Reading an antibody interface through its mutants

A lone tryptophan sits among the nonpolar side chains of a patch bordered by acidic and basic residues. This patch is the site on our target, a helix-hairpin-helix domain-containing protein from Microvirga, and the binder is an antibody Fv. All structures and binding outcomes here are computed rather than measured.

Target sequence: MGLDDPFPIEKCSGRVRGAILAEFQGRCPTIREVASISDAQWLTVPNIGPTTLEELRSMTHPVPNGESRPNPTGMPDGELLSRLNRLQRELNIIVGEIRARFSAGISKKNQPR

Starting design: VH: QVQLQESGPGLVKPSETLSLTCTVSGFSVSNYRLHWVRQAPGKGLEWLGVITKRGITLYNTPFTSRLTISVDTSKNQFSLKLSSVTAADTAVYYCARGEFRVLHHWGQGTLVTVSS VL: EIVLTQSPDFQSVTPKEKVTITCRASQSVRYGLHWYQQKPDQSPKLLIKHASELESGIPSRFSGSGSGTDFTLTINSLEAEDAATYYCQQSEGDSATFGQGTKLEIK

Backbone model:
Amino acid sequence: MGLDDPFPIEKCSGRVRGAILAEFQGRCPTIREVASISDAQWLTVPNIGPTTLEELRSMTHPVPNGESRPNPTGMPDGELLSRLNRLQRELNIIVGEIRARFSAGISKKNQPR
Amino acid sequence: QVQLQESGPGLVKPSETLSLTCTVSGFSVSNYRLHWVRQAPGKGLEWLGVITKRGITLYNTPFTSRLTISVDTSKNQFSLKLSSVTAADTAVYYCARGEFRVLHHWGQGTLVTVSS
Amino acid sequence: EIVLTQSPDFQSVTPKEKVTITCRASQSVRYGLHWYQQKPDQSPKLLIKHASELESGIPSRFSGSGSGTDFTLTINSLEAEDAATYYCQQSEGDSATFGQGTKLEIK
Repeated sequence: MGLDDPFPIEKCSGRVRGAILAEFQGRCPTIREVASISDAQWLTVPNIGPTTLEELRSMTHPVPNGESRPNPTGMPDGELLSRLNRLQRELNIIVGEIRARFSAGISKKNQPR
Repeated sequence: QVQLQESGPGLVKPSETLSLTCTVSGFSVSNYRLHWVRQAPGKGLEWLGVITKRGITLYNTPFTSRLTISVDTSKNQFSLKLSSVTAADTAVYYCARGEFRVLHHWGQGTLVTVSS
Repeated sequence: EIVLTQSPDFQSVTPKEKVTITCRASQSVRYGLHWYQQKPDQSPKLLIKHASELESGIPSRFSGSGSGTDFTLTINSLEAEDAATYYCQQSEGDSATFGQGTKLEIK
């Protein structure tokens, strides 16, 4: 699935599909457009929380059939560091969701925007 | 046809509050992300901030203590207030409508001069 | 803070030639880089979004490429009305920062 192909919006729930279409004025965005929107920006969209965002990210980076991820040993240093930073952001998102679920009633003033 | 138009005083004294209004037509302010961008004379573009459909604001870091963006849905307008201005705030101010932080439609711009 | 550095700052160009403008980000912005055109005394106009997607109504002589930190705006067969200042803008960070601009003049 190429980046300029339509985002597979039919795989989303009706609520999530509606939220995406509202942000793109009724137009189905490309996979590139969905992938290019930052996590912080997606989290400002109604009905899109961390779990939904993780699902959207899986749909913009489909796993190739029978192919593995690049071997870390073969990656250039910059690419390896970039992947580490991405994995750390993903971990922090999950930690944040866990904290939100088990910390009901805690002030949200320290939450990133 | 989508249109945005900035309005407000062209001259503001130092230390006072710069206040601008963007009046829009062809769409509702409640349905879009709305931005302010400025351009000092002879200089480049500087993004000031955005307000989302739900009133969530995000401001460019240098402006977090001085900038307020707000929406008036009944008048189909949104506004900029920048407090404690100096000569460095002299610029053309643009309002814009976008998809997230991609700015598709821009106003004509209005020059605001900060001078005694 | 993500800093965008454009090259060149200024270029005098001949009609019908190919023009290349570059934008370099201080850290990866993935595909979150957009290009705007600003003609003298006019507001900016979106040309290219998400690195390479041409905005509706923009002539096909404009194209964008790149990802991560290095991006290029290309004008194939320059026309006289393309005399303008061009800005890149990133949307990956919390703020939407712009490059310093590239001014094109027609010889």

Binder residues carry H: for the heavy chain or L: for the light chain, and target residues have no prefix. Numbering runs sequentially along each chain, without an antibody scheme.

At the start, H:Phe100 of CDR-H3 rests against Trp42, Phe24, Ile37, Val45, Glu23 and Gln41. Around it, H:Arg33 and H:Lys53 form salt bridges with Glu23, H:Glu99 pairs with Arg27, and CDR-L2 covers the helix bearing Arg32 and Glu33. Each mutant is built on the current lead, the best design so far.

For the mutant carrying H:Y32V and H:K53R, predicted association with the target is favored over the starting design. In CDR-H1, valine gives up most of the tyrosine's contact with Gln25. In CDR-H2, arginine keeps the salt bridge to Glu23 but loses lysine's hydrogen bond to the Ala22 backbone. The benefit may lie nearby, where H:Arg54 and H:Ile56 now reach Glu97. This mutant becomes the current lead.

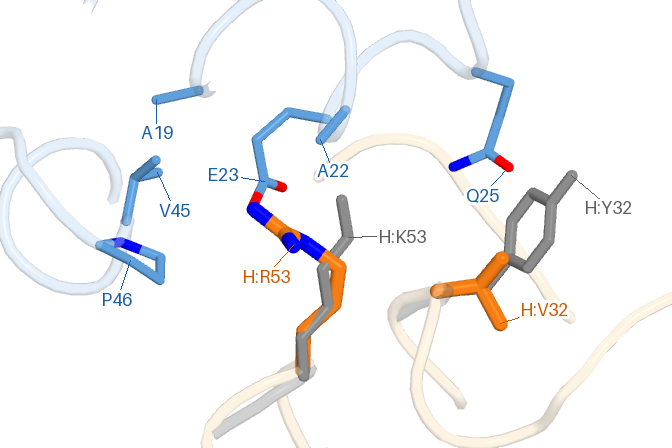
H:K53R and H:Y32V near Ala22, Glu23 and Gln25, with the old binder overlaid on the new pose, old side chains gray, new ones orange and target residues blue. The close-ups each come from a single predicted structure, whose polar contacts are dashed; some don't hold up in repeat predictions, and the text doesn't count them.

With the current lead as the baseline, H:R54Q with H:F100W lowers predicted affinity. Glutamine trades the Glu97 salt bridge for a hydrogen bond to Glu23. Tryptophan meets the same residues as phenylalanine, but the binder shifts and L:Glu53 loses its hydrogen bond to Thr30. The larger ring may fit the patch poorly, though either mutation could be responsible.

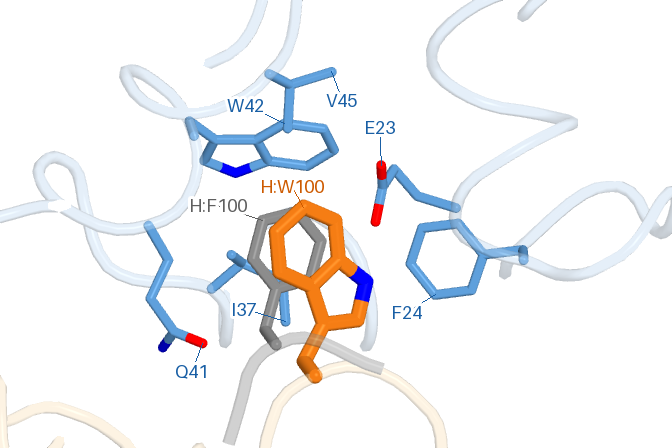
H:F100W among Phe24, Ile37, Trp42 and Val45.

Relative to the current lead, H:E99D with L:E53T makes a poorer predicted binder. Aspartate still touches Phe24 and pairs with Arg27. The visible loss is in CDR-L2, where threonine lacks the glutamate's hydrogen bond to Thr30 and its packing against Thr30 and Glu33. Removing a negative charge near Asp4 and Glu33 apparently does not compensate.

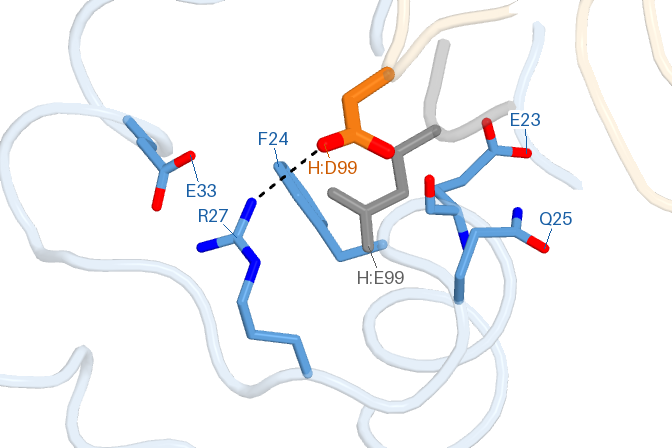
H:E99D beside Phe24, Arg27 and Glu33.

With H:I56R and H:R101F in place, the binder is expected to bind better. H:Arg56 exchanges isoleucine's contact with Glu97 for a hydrogen bond to the Gly96 backbone and packing against Ala100. In CDR-H3, H:Phe101 lies against Gln41 as arginine did, but without a charge to desolvate. H:Arg33 gains a hydrogen bond to Gln41 as L:Ser91 loses its own, and L:Asp94 bonds to Ser38. The credit cannot be divided, and both mutations enter the current lead.

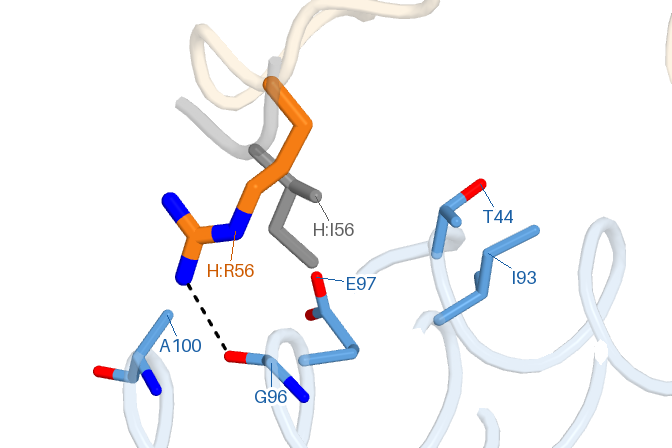
H:I56R near Gly96, Glu97 and Ala100.

For the mutant carrying H:E99D and H:F100L, modelled association is strongly disfavored relative to the current lead. Aspartate again preserves the Arg27 salt bridge, but leucine falls short of Trp42. The binder moves, and L:Tyr31 leaves Leu3 and Arg32. A flat aromatic ring probably fills this patch better than a branched chain, although the shorter acid may also contribute.

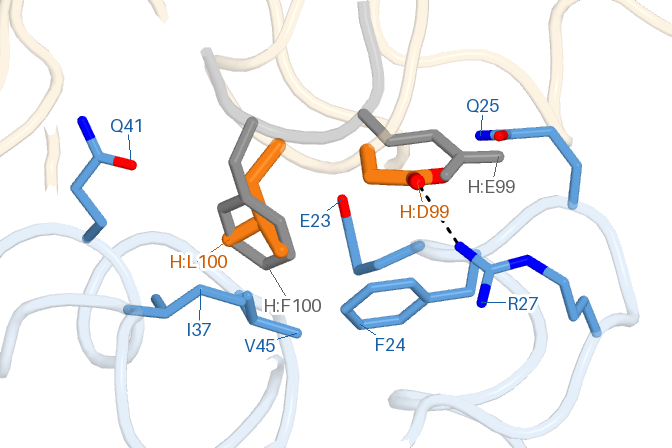
H:F100L and H:E99D with Phe24, Arg27, Ile37 and Val45.

Against the current lead, H:E99R with L:D94S sharply lowers predicted affinity. The charge reversal puts arginine beside Arg27, turning an attraction into a likely repulsion. In CDR-L3, serine loses the aspartate's hydrogen bond to Ser38 and its contacts with Gln41 and Ile93. Both chains thus give up polar partners, and the binder settles differently.

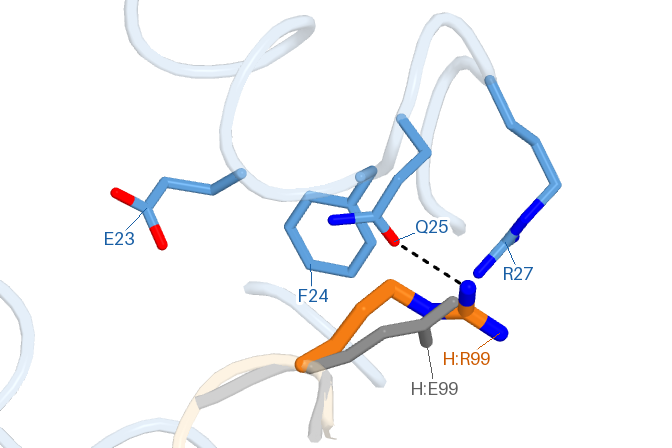
H:E99R near Phe24 and Arg27, with the old binder overlaid on the new pose.

H:R54S with L:R30E makes a binder predicted to be about equivalent to the current lead. Serine loses the Glu97 salt bridge and only grazes Pro46, while glutamate in CDR-L1 drops the hydrogen bond to the Ala35 backbone. The pose changes too, yet little seems to depend on these contacts. H:Arg54 also lies near the target's Arg101, which may offset its salt bridge. Neither mutation is kept.

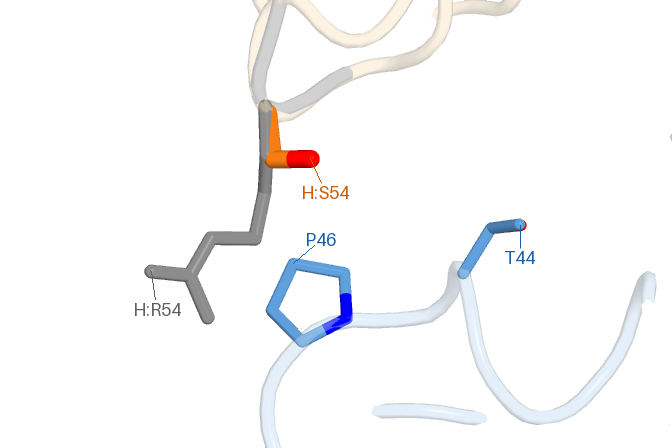
H:R54S beside Thr44 and Pro46, with the old binder overlaid on the new pose.

With H:V32T and H:R54K in place, the binder is expected to bind about the same. Threonine, like valine, hardly reaches Gln25. Lysine gives up Glu97 but bonds to the Leu43 backbone and lies against Thr44 and Pro46, which looks like an even exchange. The current lead stands.

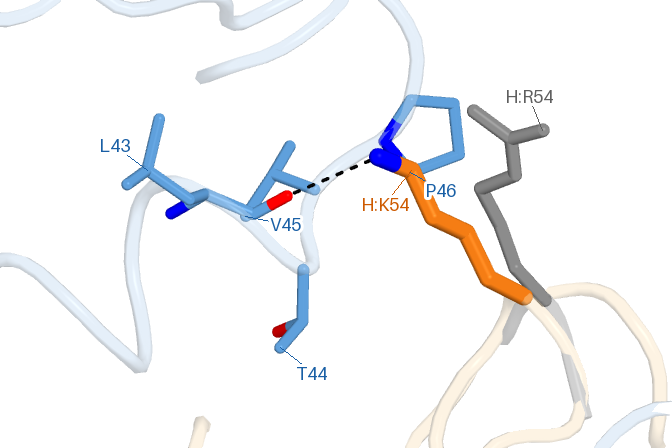
H:R54K near Leu43, Thr44 and Pro46, with the old binder overlaid on the new pose.

For the mutant carrying H:R33N and H:F100H, predicted association is strongly disfavored. No reliable placement on the target emerges, so we can reason only from what is removed. Asparagine lacks the charge and reach with which H:Arg33 engages Glu23, Gln41 and Thr44. Histidine offers the nonpolar patch a smaller, more polar ring. Either change could be costly.

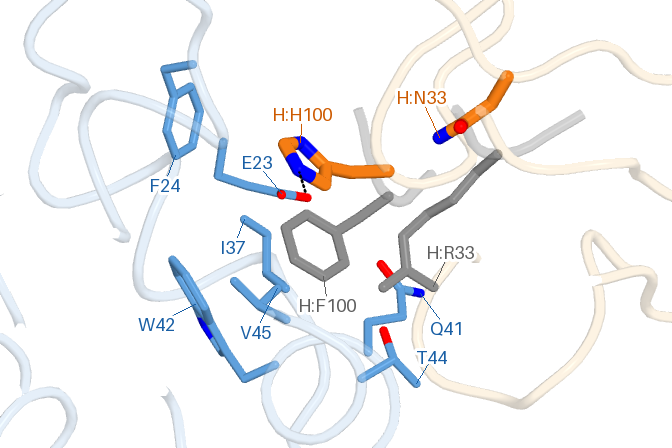
H:F100H and H:R33N with Glu23, Gln41, Trp42 and Thr44.

Taking the current lead as the baseline, H:R53S with L:S52R leaves predicted affinity roughly level. Serine abandons the Glu23 salt bridge and the Pro46 contact. L:Arg52 adds a salt bridge to Asp4, though it lies against the similarly charged Arg32. Gain and loss may cancel, or both may be small, and neither mutation is carried forward.

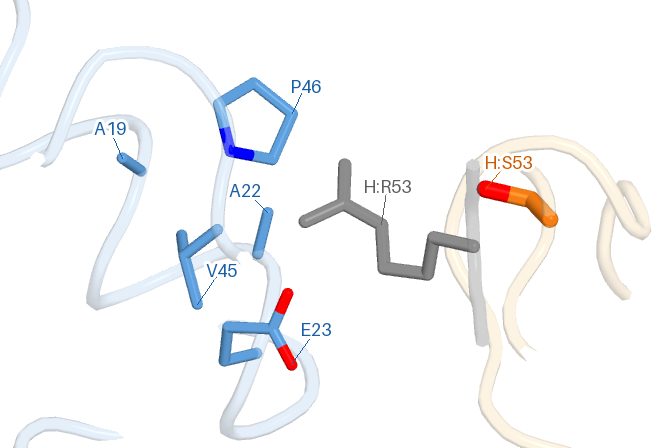
H:R53S near Ala22, Glu23 and Pro46.

Relative to the current lead, H:R33Y with H:R53K makes a much poorer predicted binder. Tyrosine keeps a hydrogen bond to Thr44 but loses Glu23 and Gln41, and H:Phe100 slips off Phe24. Lysine still pairs with Glu23. Since even serine was tolerated at H:53 in the previous pairing, the loss of H:Arg33 is the likelier cause.

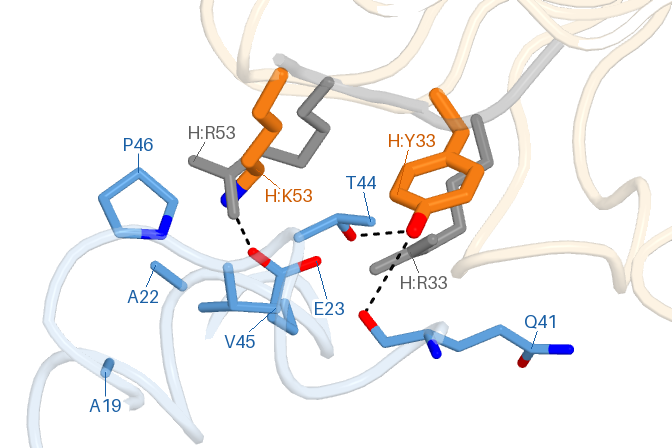
H:R53K and H:R33Y with Glu23, Gln41 and Thr44.

With H:E99G and L:Y31D in place, the binder is expected to bind far worse. Glycine has no side chain to offer Arg27 or Phe24, and it may loosen CDR-H3. In CDR-L1, aspartate makes no lasting contact where tyrosine lay against Leu3 and Arg32. The binder shifts, losing hydrogen bonds to Thr30 and Ala35.

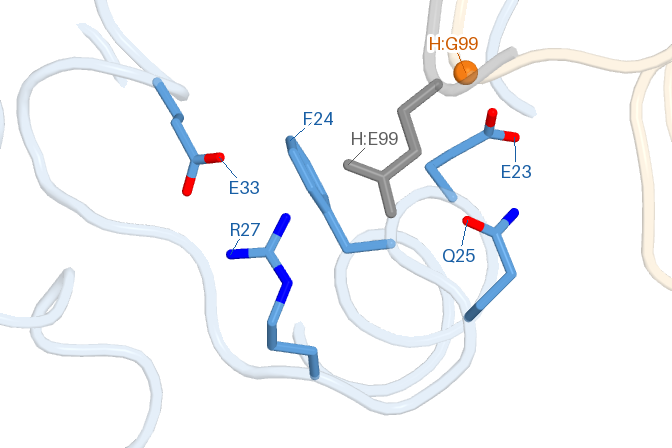
H:E99G beside Phe24, Arg27 and Glu33.

For the mutant carrying H:R33T and H:R53Y, computed association is strongly disfavored relative to the current lead. Threonine loses touch with the target. Tyrosine hydrogen-bonds to Glu23 and covers Val45 and Pro46, but neither position now gives Glu23 a positive partner. Added packing seems a poor substitute for the network around H:Arg33.

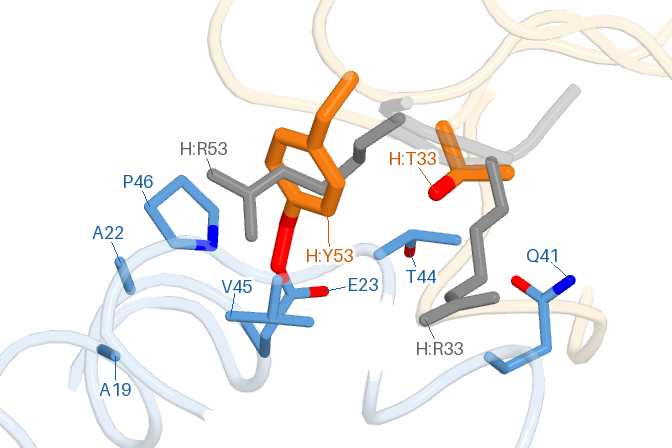
H:R53Y and H:R33T with Glu23, Thr44, Val45 and Pro46.

H:R56T with L:Y31F keeps predicted affinity near that of the current lead, which is retained. Phenylalanine meets Leu3 and Arg32 just as tyrosine does, so the hydroxyl looks dispensable. Threonine gives up Gly96 and Ala100, suggesting that these contacts of H:Arg56 contribute little.

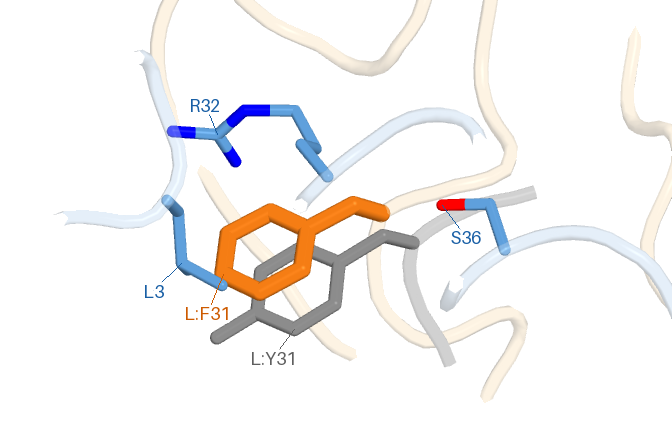
L:Y31F near Leu3, Arg32 and Ser36.

Relative to the current lead, H:R54A with L:Y31E makes a roughly equivalent predicted binder. Alanine loses Glu97 and most of the Pro46 contact, much as serine did. L:Glu31 replaces ring packing with a salt bridge to Arg32, which the shorter aspartate did not form. Both positions appear adaptable, but the current lead is unchanged.

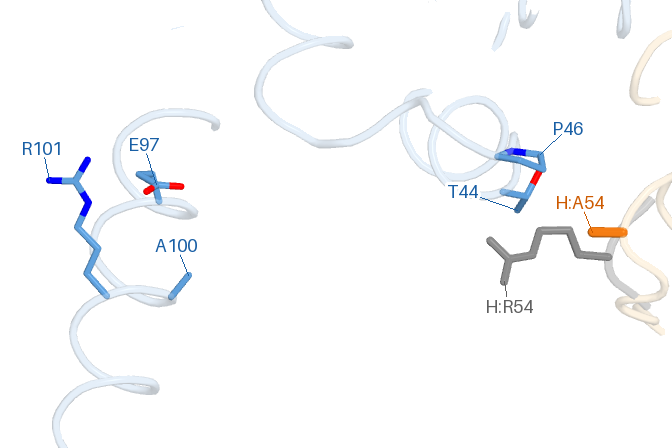
H:R54A with the target's Pro46, Glu97 and Arg101.

With H:R54K and H:E99N in place, the binder is expected to bind worse. Lysine repeats the contacts with Leu43, Thr44 and Pro46 that it made in a neutral mutant, so suspicion falls on asparagine. It stays against Phe24 and hydrogen-bonds to Gln25, Arg27 and the Glu23 backbone, but cannot form a salt bridge. L:Lys49 also loses its pairing with Glu33. Neutral hydrogen bonds apparently do not replace these charge pairs.

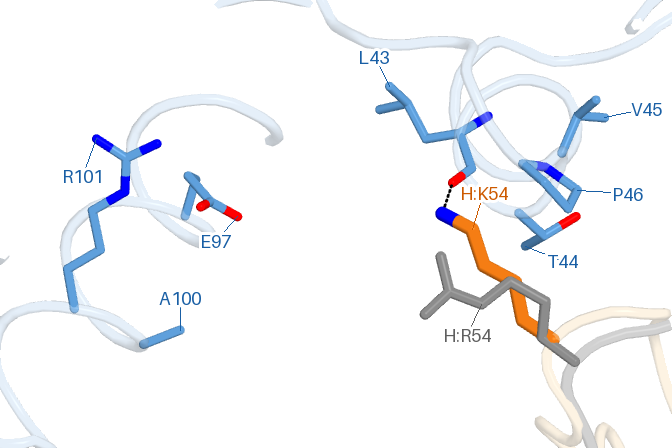
H:R54K beside Leu43, Thr44, Pro46 and Glu97.

For the mutant carrying H:H104N and L:H50Y, predicted association is favored over the current lead. In CDR-H3, asparagine hydrogen-bonds to Gln25, where histidine had no stable partner. In CDR-L2, the larger tyrosine ring keeps Arg32 and Glu33 and extends along the helix to Ser36. Each adds a contact while the core is preserved, so either may help. This mutant becomes the current lead.

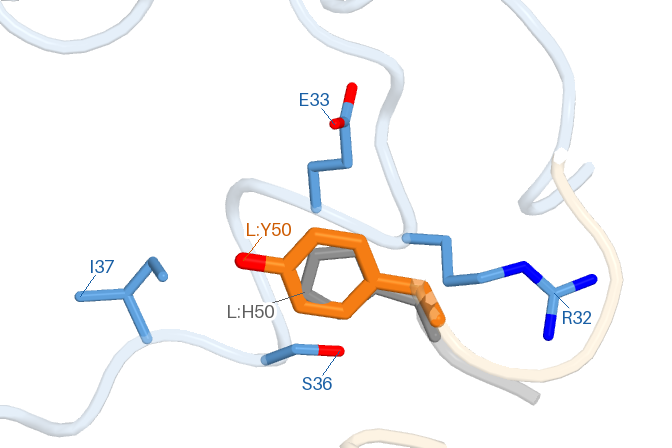
L:H50Y with Arg32, Glu33, Ser36 and Ile37.

With that lead as the baseline, H:R56D with H:G98H greatly lowers predicted affinity, and the complex can no longer be modelled with confidence. H:Arg56 has no persistent contact in this lead and H:Gly98 only brushes Gln25, so lost contacts do not explain the result. Histidine may crowd or distort CDR-H3 just ahead of H:Glu99 and H:Phe100, or the new negative charge may be unwelcome.

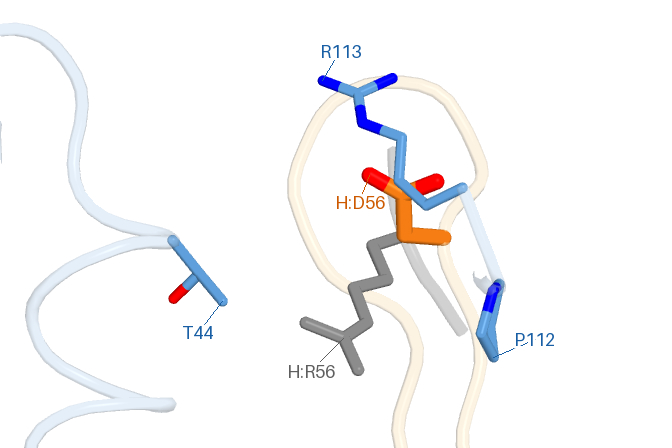
H:R56D with Thr44, Pro112 and Arg113, the mutant overlaid on the earlier design's pose.

The best design overall carries H:Y32V, H:K53R, H:I56R, H:R101F, H:H104N and L:H50Y. It is predicted to bind far better than the start, and its interface is modelled with confidence.

Final design: VH: QVQLQESGPGLVKPSETLSLTCTVSGFSVSNVRLHWVRQAPGKGLEWLGVITRRGRTLYNTPFTSRLTISVDTSKNQFSLKLSSVTAADTAVYYCARGEFFVLNHWGQGTLVTVSS VL: EIVLTQSPDFQSVTPKEKVTITCRASQSVRYGLHWYQQKPDQSPKLLIKYASELESGIPSRFSGSGSGTDFTLTINSLEAEDAATYYCQQSEGDSATFGQGTKLEIK

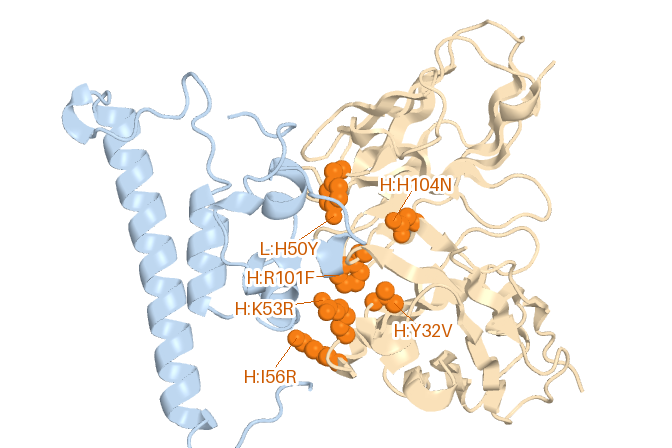
The final complex, with the target pale blue, the binder pale orange and side chains that differ from the start as orange spheres.

What does this target want from a binder? The predictions favor a core of arginine at H:33 for Glu23, Gln41 and Thr44, glutamate at H:99 for Arg27 and Phe24, and phenylalanine at H:100 for the patch around Trp42. Every mutant that alters this core has lower predicted affinity, although mutations always come in pairs and individual roles remain inferences.

Around the core, the predictions favor a design with arginine at H:53 near Glu23, phenylalanine at H:101 against Gln41, asparagine at H:104 for Gln25 and tyrosine at L:50 along the helix. It also retains L:Glu53 and L:Asp94 as hydrogen-bond partners for Thr30 and Ser38. There is more freedom at H:54, where lysine, serine and alanine appear in neutral mutants, and at L:31, where phenylalanine and glutamate do.

The predictions argue against replacing H:Arg33 with a neutral residue, against shortening, neutralizing or reversing the acid at H:99, and against a larger, nonaromatic or more polar side chain at H:100. More tentatively, they favor keeping glycine at H:98 and avoiding an acid at H:56.